This site on an EthD family reductase from a Syntrophomonadaceae bacterium posed a problem of mixed chemistry. A binder had to cover nonpolar side chains on helices and neighboring strands while also accommodating serine hydroxyls, exposed backbone and charges of both signs. Structures and outcomes alike were computed, not measured, with each verdict resting on a predicted interface.

Target sequence: MVKIGSFYPNGEGATFDMKYYCEVYVPLLREWFGEALKKVVVDQGIYGGEPDAPPFFRAMGQFYFDTEEEGVSAYFSNLSKMAVERPNFTNITPIIQISQVIVEE

Starting antibody Fv: VH: EVQLVESGGGLVKPGGSLKLSCAASGFTFSKSLMSWVRQSPEKRLEWVATILPDGDETYYPDSVKGRFTISRDNAKNTLYLQMSSLRSDDTAIYYCTRFGIFFVNLDYWGQGTILTVSS VL: DIVVTQSPKFMSTSAGDRVSITCKARQDLGQDLNWYQQKPGQSPKLLIYRADTRYTGVPDRFTGSGSGTDFTLTISSVQSEDVADYFCQQGLDIFLTFGAGTKLELK

Predicted complex (target, then binder):
Amino acid sequence: MVKIGSFYPNGEGATFDMKYYCEVYVPLLREWFGEALKKVVVDQGIYGGEPDAPPFFRAMGQFYFDTEEEGVSAYFSNLSKMAVERPNFTNITPIIQISQVIVEE
Amino acid sequence: EVQLVESGGGLVKPGGSLKLSCAASGFTFSKSLMSWVRQSPEKRLEWVATILPDGDETYYPDSVKGRFTISRDNAKNTLYLQMSSLRSDDTAIYYCTRFGIFFVNLDYWGQGTILTVSS
Amino acid sequence: DIVVTQSPKFMSTSAGDRVSITCKARQDLGQDLNWYQQKPGQSPKLLIYRADTRYTGVPDRFTGSGSGTDFTLTISSVQSEDVADYFCQQGLDIFLTFGAGTKLELK
Repeated sequence: MVKIGSFYPNGEGATFDMKYYCEVYVPLLREWFGEALKKVVVDQGIYGGEPDAPPFFRAMGQFYFDTEEEGVSAYFSNLSKMAVERPNFTNITPIIQISQVIVEE
Repeated sequence: EVQLVESGGGLVKPGGSLKLSCAASGFTFSKSLMSWVRQSPEKRLEWVATILPDGDETYYPDSVKGRFTISRDNAKNTLYLQMSSLRSDDTAIYYCTRFGIFFVNLDYWGQGTILTVSS
Repeated sequence: DIVVTQSPKFMSTSAGDRVSITCKARQDLGQDLNWYQQKPGQSPKLLIYRADTRYTGVPDRFTGSGSGTDFTLTISSVQSEDVADYFCQQGLDIFLTFGAGTKLELK
């Protein structure tokens, strides 16, 4: 099982509409990725390394696939659609990483 | 170290066909998105084809759609570009290129192979 | 197609000078803008990605800046080895488009 992580860095002037992301964007991703998408986790940043530090990321979207090939194909096949939607919920350009899931409990 | 080595360029008459090859080494070819980009005699860069790692999807601009076919052989670490119905404005240096992971950029370019379309 | 317009087309400068090349997009790219360097007789090489991040091995005199529709490549002190063509490229979608290029020469 692999995960494609979408990480939205915090910064001056950064905006992120979590309601739109969860209620509009994530359902669109489920539709576009279809049965390849096995699990979704969305995180809202609280704080960084200490309670008063701002979070390093405003938000994280984590999308799980059975294989790297399925995840890469789903992501790149829908890249243009994701690009059209991004301004509707954020002005942040996400950092993207694919990861192998090593432990899941 | 990443290496991309193009071959198969040459002189072709208008309406002709030619197939380019690109030998890849130094990375996991079967996991990489690959592209062809051409550079005109005026030095304009134009993307002409992209193929997904498993070969199942291909993308082309309107300028070459229907005339060019990108393909790959993951067992041989080789990328191909089949070109047909060639025109004088297809004259260019053709580069084999590799996509960077998840940022749409081309992080490795081959040395290029020259196609000349002339009467 | 996502059009990017690059200026100037040609620049003649002296070693040690600071130079800037601009790239303007017809739509908001966020930070999805890349820069390439092509030295004489060579293929293009990735210089800057994600608007402001230097690719491996790129000297720190090269700086990318901007977001949205307006982007700049700055060379803080031009060296003789920086004589090249420079291209911007939109990185928003898989349908790649490039600027027309900027030729940098030394006087």

Residues were numbered sequentially along each chain, without an antibody numbering scheme. Each mutant was built from and compared with the reference, the best design up to that point.

## Mutant 1

Heavy-chain F102I replaced a CDR-H3 ring that lay against target strand residues I96, Q97 and I98. The modelled interface deteriorated, and the reference was kept. No reliable binding pose emerged. Isoleucine is hydrophobic, but its shorter, branched side chain probably could not cover the same surface as a flat ring.

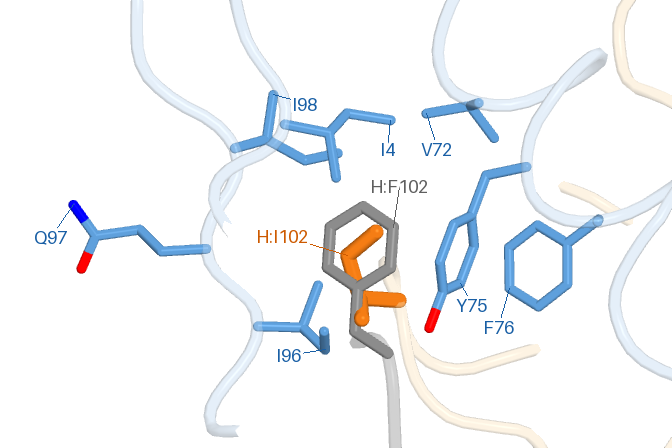
Heavy-chain F102I near target I96, Q97 and I98, with the old side chain gray, the new one orange and target residues blue. The close-ups each come from a single predicted structure, whose polar contacts are dashed; the description keeps to bonds found in a majority of the models.

## Mutant 2

Heavy-chain F102W enlarged that ring, and light-chain D32Q neutralized the CDR-L1 aspartate that formed a salt bridge with target R86. A sharp deterioration of the modelled interface followed, and neither substitution was retained. The antibody could not be placed with confidence. Crowding by the indole, loss of the charge pair, or both could have been responsible.

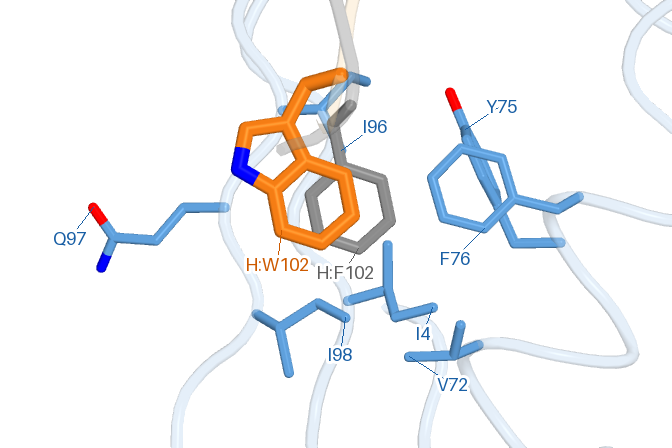
Heavy-chain F102W near target F76, I96 and I98.

## Mutant 3

Heavy-chain P53V/F102Y was combined with light-chain L92M. P53 in CDR-H2 had touched target V72, F102 the strand, and L92 in CDR-L3 target A83. The modelled interface became much poorer, leaving the reference in place. The pose was uncertain. A tyrosine hydroxyl may have suited the nonpolar patch badly, although removing proline's backbone constraint or introducing a flexible methionine could also have mattered.

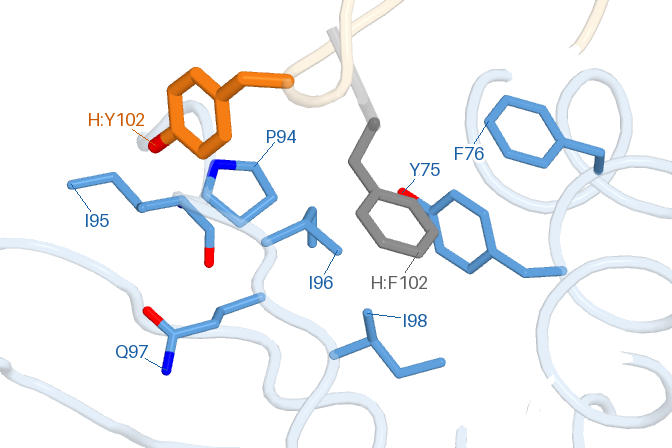
Heavy-chain F102Y, with the mutant superposed on the earlier pose, near target Y75, F76, I96 and I98.

## Mutant 4

Heavy-chain L33Y/L52K/F102L altered a hydrophobic contact in each heavy-chain CDR. L33 had rested on target F76, L52 on target S73, and F102 on the strand. The modelled interface deteriorated severely and the mutant was discarded. Without a dependable pose, the effects of added bulk at 33, a charge at 52 and a missing ring at 102 could not be separated.

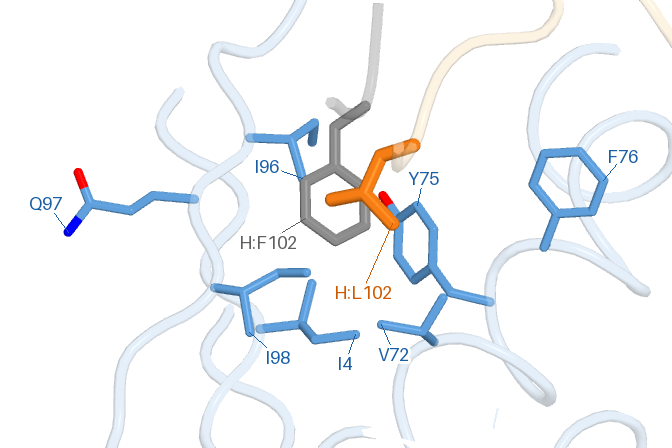
Heavy-chain F102L near target F76, I96 and I98.

## Mutant 5

Heavy-chain F102N/V104I put an amide in place of the strand-contacting ring and enlarged a CDR-H3 valine that only grazed target L79. The modelled interface worsened, so the reference stood. Again the complex had no trustworthy arrangement. Asparagine was plausibly too small and polar for the target's isoleucines, though V104I may have contributed.

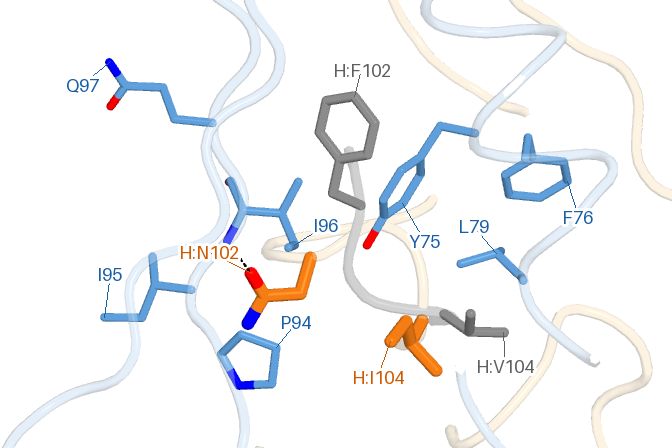
Heavy-chain F102N/V104I near target F76, L79 and I96.

## Mutant 6

Heavy-chain F103A was paired with light-chain Q31L. F103 had made marginal contact with target I96, whereas Q31 lay against target loop residue T93 and hydrogen-bonded to it through its own backbone. The modelled interface improved, and this mutant became the reference.

Light-chain L31 preserved both interactions, as a backbone bond needs no side-chain amide, and heavy-chain A103 just brushed target F76. Leucine may have suited the threonine methyl group, or removing an underused ring may have let CDR-H3 settle. Neither substitution was tested alone.

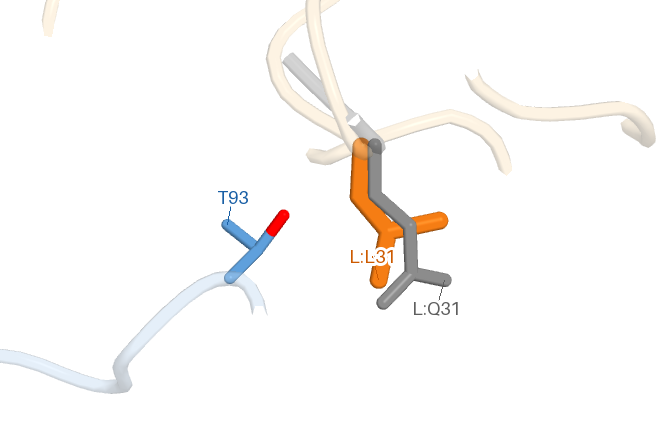
Light-chain Q31L beside target T93.

## Mutant 7

Light-chain L92Y replaced the leucine lying against target A83. This single substitution improved the modelled interface and was carried forward. Y92 retained the A83 contact, hydrogen-bonded to that residue's backbone and extended onto target R86. Its light-chain neighbor D93 also gained a hydrogen bond to target S80. Tyrosine probably suited this helical surface because it offered both a broad packing face and a hydroxyl.

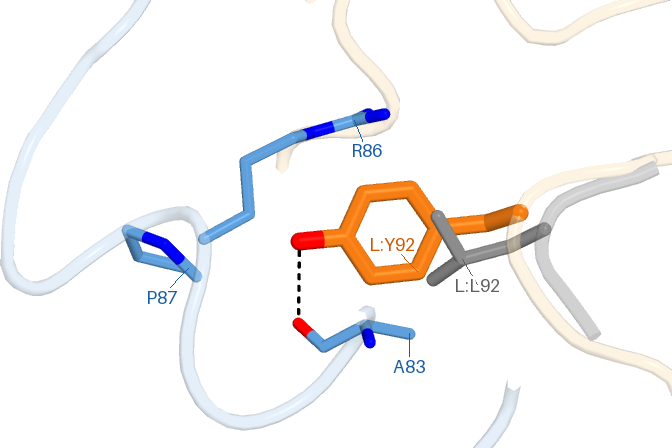
Light-chain L92Y near target A83, R86 and P87.

## Mutant 8

Heavy-chain I101V shortened a CDR-H3 residue that had no consistent target contact. The modelled interface was essentially unchanged, and the reference kept isoleucine. V101 only skimmed target F76, suggesting that the deleted carbon had contributed little.

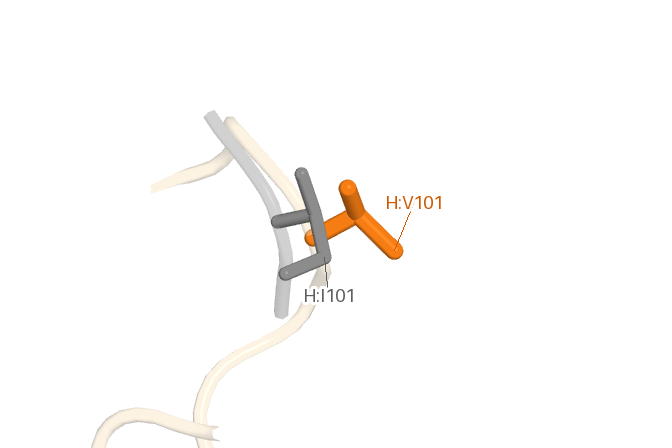
Heavy-chain I101V, with no target residue close enough to be drawn.

## Mutant 9

Heavy-chain F102M accompanied light-chain L29D/Y92F. In the reference, F102 now nestled among target I4, V72, Y75, F76, I96 and I98. L29 in CDR-L1 lightly touched target R86 and T93, while Y92 bonded to the target A83 backbone and lay against A83 and R86. The modelled interface deteriorated greatly, and none of the substitutions was kept.

No pose was well supported. The mutant lacked both the ring at heavy-chain 102 and the hydroxyl at light-chain 92, and its new aspartate may have unsettled CDR-L1. Any of these could have explained the result.

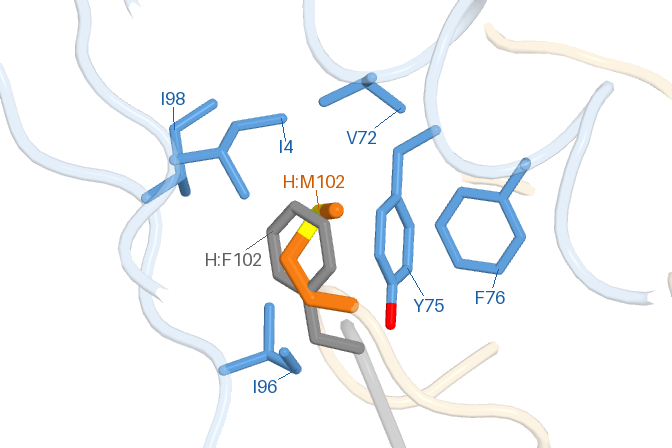
Heavy-chain F102M among target I4, V72, Y75, F76, I96 and I98.

## Mutant 10

Heavy-chain I101V was combined with light-chain L29I/I94K. I101 had no persistent contact, L29 grazed target R86 and T93, and I94 in CDR-L3 sat against target F76 and L79. The modelled interface was far poorer, and the reference was retained.

Light-chain K94 touched F76 and bonded to the target S77 backbone but no longer packed against L79. Heavy-chain V101 brushed target I98, and light-chain I29 had no stable contact. Heavy-chain T50 and Y59 gained contact with F76 as F102 lost it. Light-chain Y92 also left target R86, and D93 lost its bond to target S80. These losses may have outweighed the gains, but could not be assigned to one substitution.

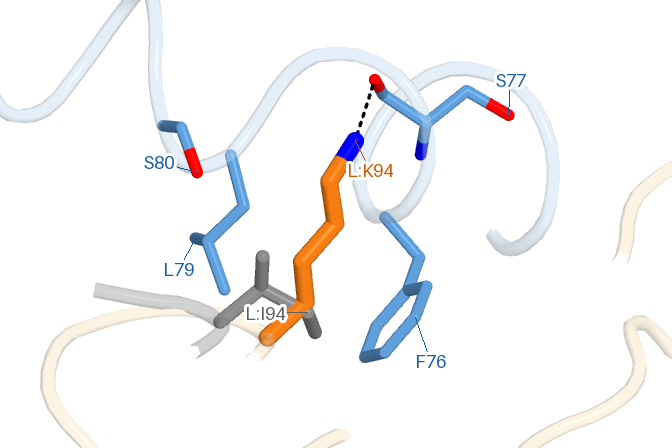
Light-chain I94K near target F76, S77, L79 and S80.

## Mutant 11

Heavy-chain L52V/Y59F was joined by light-chain L29E. All these residues had been peripheral: L52 near target S73, F76 and S77, Y59 near F76 and S77, and L29 near target R86 and T93. The modelled interface deteriorated markedly, and the mutant was set aside. Its pose was unreliable, and such faint original contacts did not explain so large an effect. As in mutant 9, an acid at light-chain 29 may have disturbed the loop.

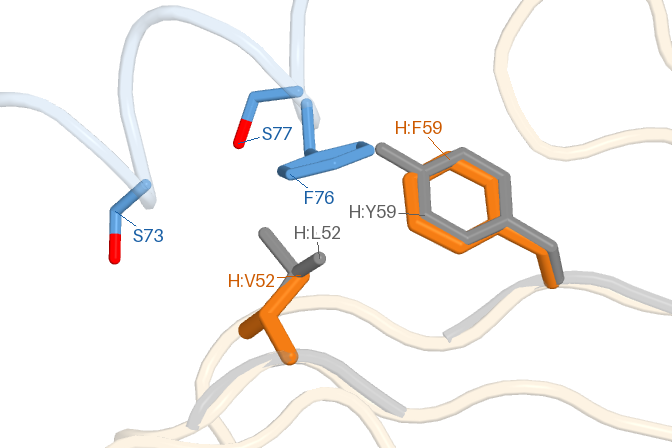
Heavy-chain L52V/Y59F, with the mutant superposed on the earlier pose, near target S73, F76 and S77.

## Mutant 12

Heavy-chain E57S/G100A was combined with light-chain I94K. In the reference, E57 in CDR-H2 only just reached target S77, G100 in CDR-H3 had no regular contact, and I94 lay against target F76 and L79. A large improvement in the modelled interface made this the new reference.

Light-chain K94 packed against both F76 and L79 and hydrogen-bonded to the backbone of target F76 and S77. Its hydrocarbon stem apparently stood in for isoleucine while its amine reached backbone carbonyls. Heavy-chain S57 grazed target S73, and A100 had no lasting contact. Heavy-chain T50 and Y59 again took up contact with F76 as F102 released it, and D54 came near the like-charged target E69.

Since I94K also appeared in mutant 10, its value probably depended on context. Here the light-chain Y92 and D93 interactions survived, perhaps helped by a smaller heavy-chain residue 57 or a stiffer CDR-H3.

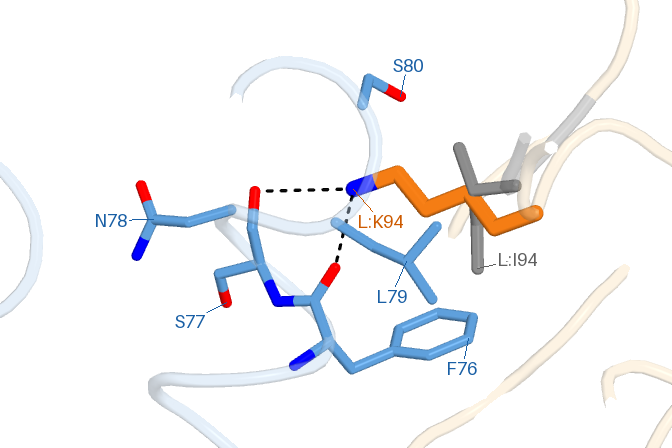
Light-chain I94K near target F76, S77, N78, L79 and S80.

## Mutant 13

Heavy-chain F99R/I101V was tested with light-chain L29I. F99 in CDR-H3 lay against target F76, I101 now contacted target V72, Y75 and F76, and L29 remained at the fringe of target R86 and T93. The modelled interface deteriorated steeply, so the reference was unchanged. No convincing pose was obtained. Placing a charge against F76 was the most drastic chemical change and a plausible cause.

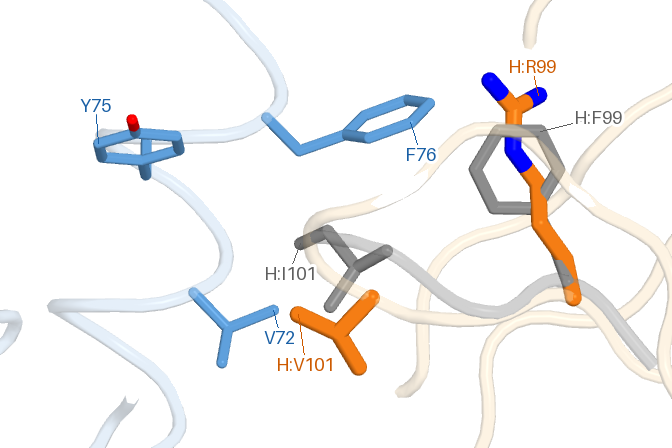
Heavy-chain F99R/I101V near target V72, Y75 and F76.

## Mutant 14

Heavy-chain F99R/A103L replaced the ring touching target F76 and enlarged an alanine with no sustained contact. The modelled interface became much worse, and both substitutions were dropped.

R99 still reached F76, and L103 brushed target L79. Heavy-chain K31 stopped packing against target E68, I101 lost target Y75, and D54 no longer lay close to target E69. Arginine, shared with mutant 13, probably carried a desolvation cost that contact with F76 could not repay.

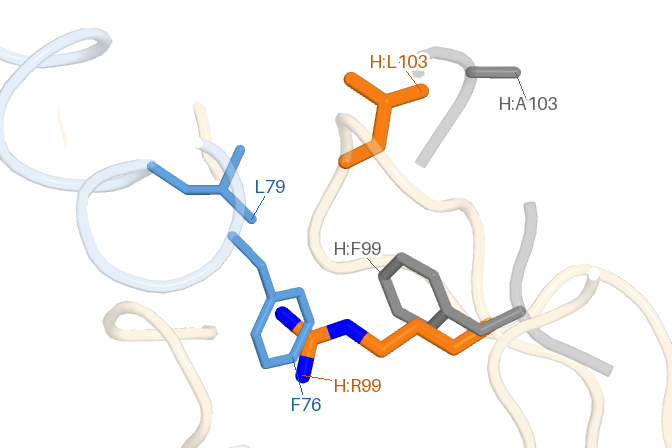
Heavy-chain F99R/A103L near target F76 and L79.

## Mutant 15

Heavy-chain I101V/A103L was combined with light-chain L29I. I101 had contacted target V72, Y75 and F76, A103 had no steady partner, and L29 skimmed target R86 and T93. The modelled interface improved, and all the substitutions were adopted.

Heavy-chain V101 kept V72 and F76 but not Y75, L103 made no consistent contact, and light-chain I29 remained peripheral. Heavy-chain K31 lost its packing against target E68 but held the salt bridge. The contacts did not account for the gain. However, each substitution had appeared alongside heavy-chain F99R in mutant 13 or 14, further implicating the arginine in those results.

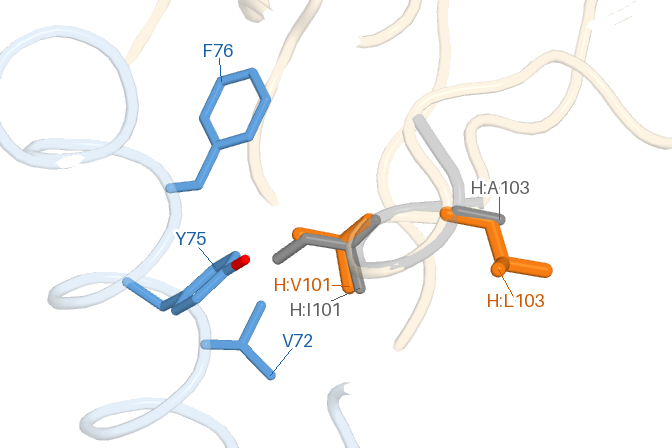
Heavy-chain I101V/A103L near target V72, Y75 and F76.

## The resulting design

Mutant 15 was the best design overall. It differed from the start by heavy-chain E57S/G100A/I101V/F103L and light-chain L29I/Q31L/L92Y/I94K, and its modelled interface was confidently predicted and greatly improved.

Final sequence: VH: EVQLVESGGGLVKPGGSLKLSCAASGFTFSKSLMSWVRQSPEKRLEWVATILPDGDSTYYPDSVKGRFTISRDNAKNTLYLQMSSLRSDDTAIYYCTRFAVFLVNLDYWGQGTILTVSS VL: DIVVTQSPKFMSTSAGDRVSITCKARQDIGLDLNWYQQKPGQSPKLLIYRADTRYTGVPDRFTGSGSGTDFTLTISSVQSEDVADYFCQQGYDKFLTFGAGTKLELK

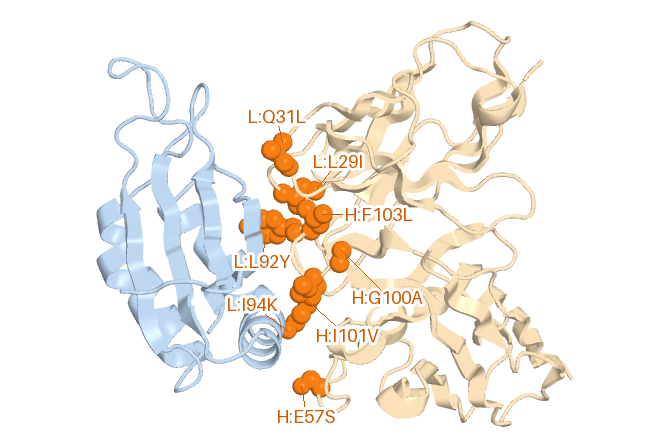
The final complex, with the target pale blue, the binder pale orange and side chains that differ from the start as orange spheres.

## What the predictions favored

The predictions favored a largely uncharged cradle around target F76, formed by heavy-chain L33, T50, L52, Y59, F99 and V101. They also favored phenylalanine at heavy-chain 102, against target I4, Y75, I96 and I98. Every mutant replacing it fared worse, although only F102I was tested alone.

On the light chain, side chains that both packed and hydrogen-bonded did well: tyrosine at 92, the only isolated gain, and lysine at 94 when accompanied by heavy-chain E57S/G100A. Polar anchors completed the interface, with heavy-chain K31 paired to target E68, light-chain D32 to R86, light-chain D93 to S80, and light-chain L31 and R50 to T93.

The clearest changes to avoid were replacement of heavy-chain F102 and arginine at heavy-chain 99. On weaker evidence from combined substitutions, the predictions also disfavored acids at light-chain 29 and removal of the light-chain D32 charge or Y92 hydroxyl.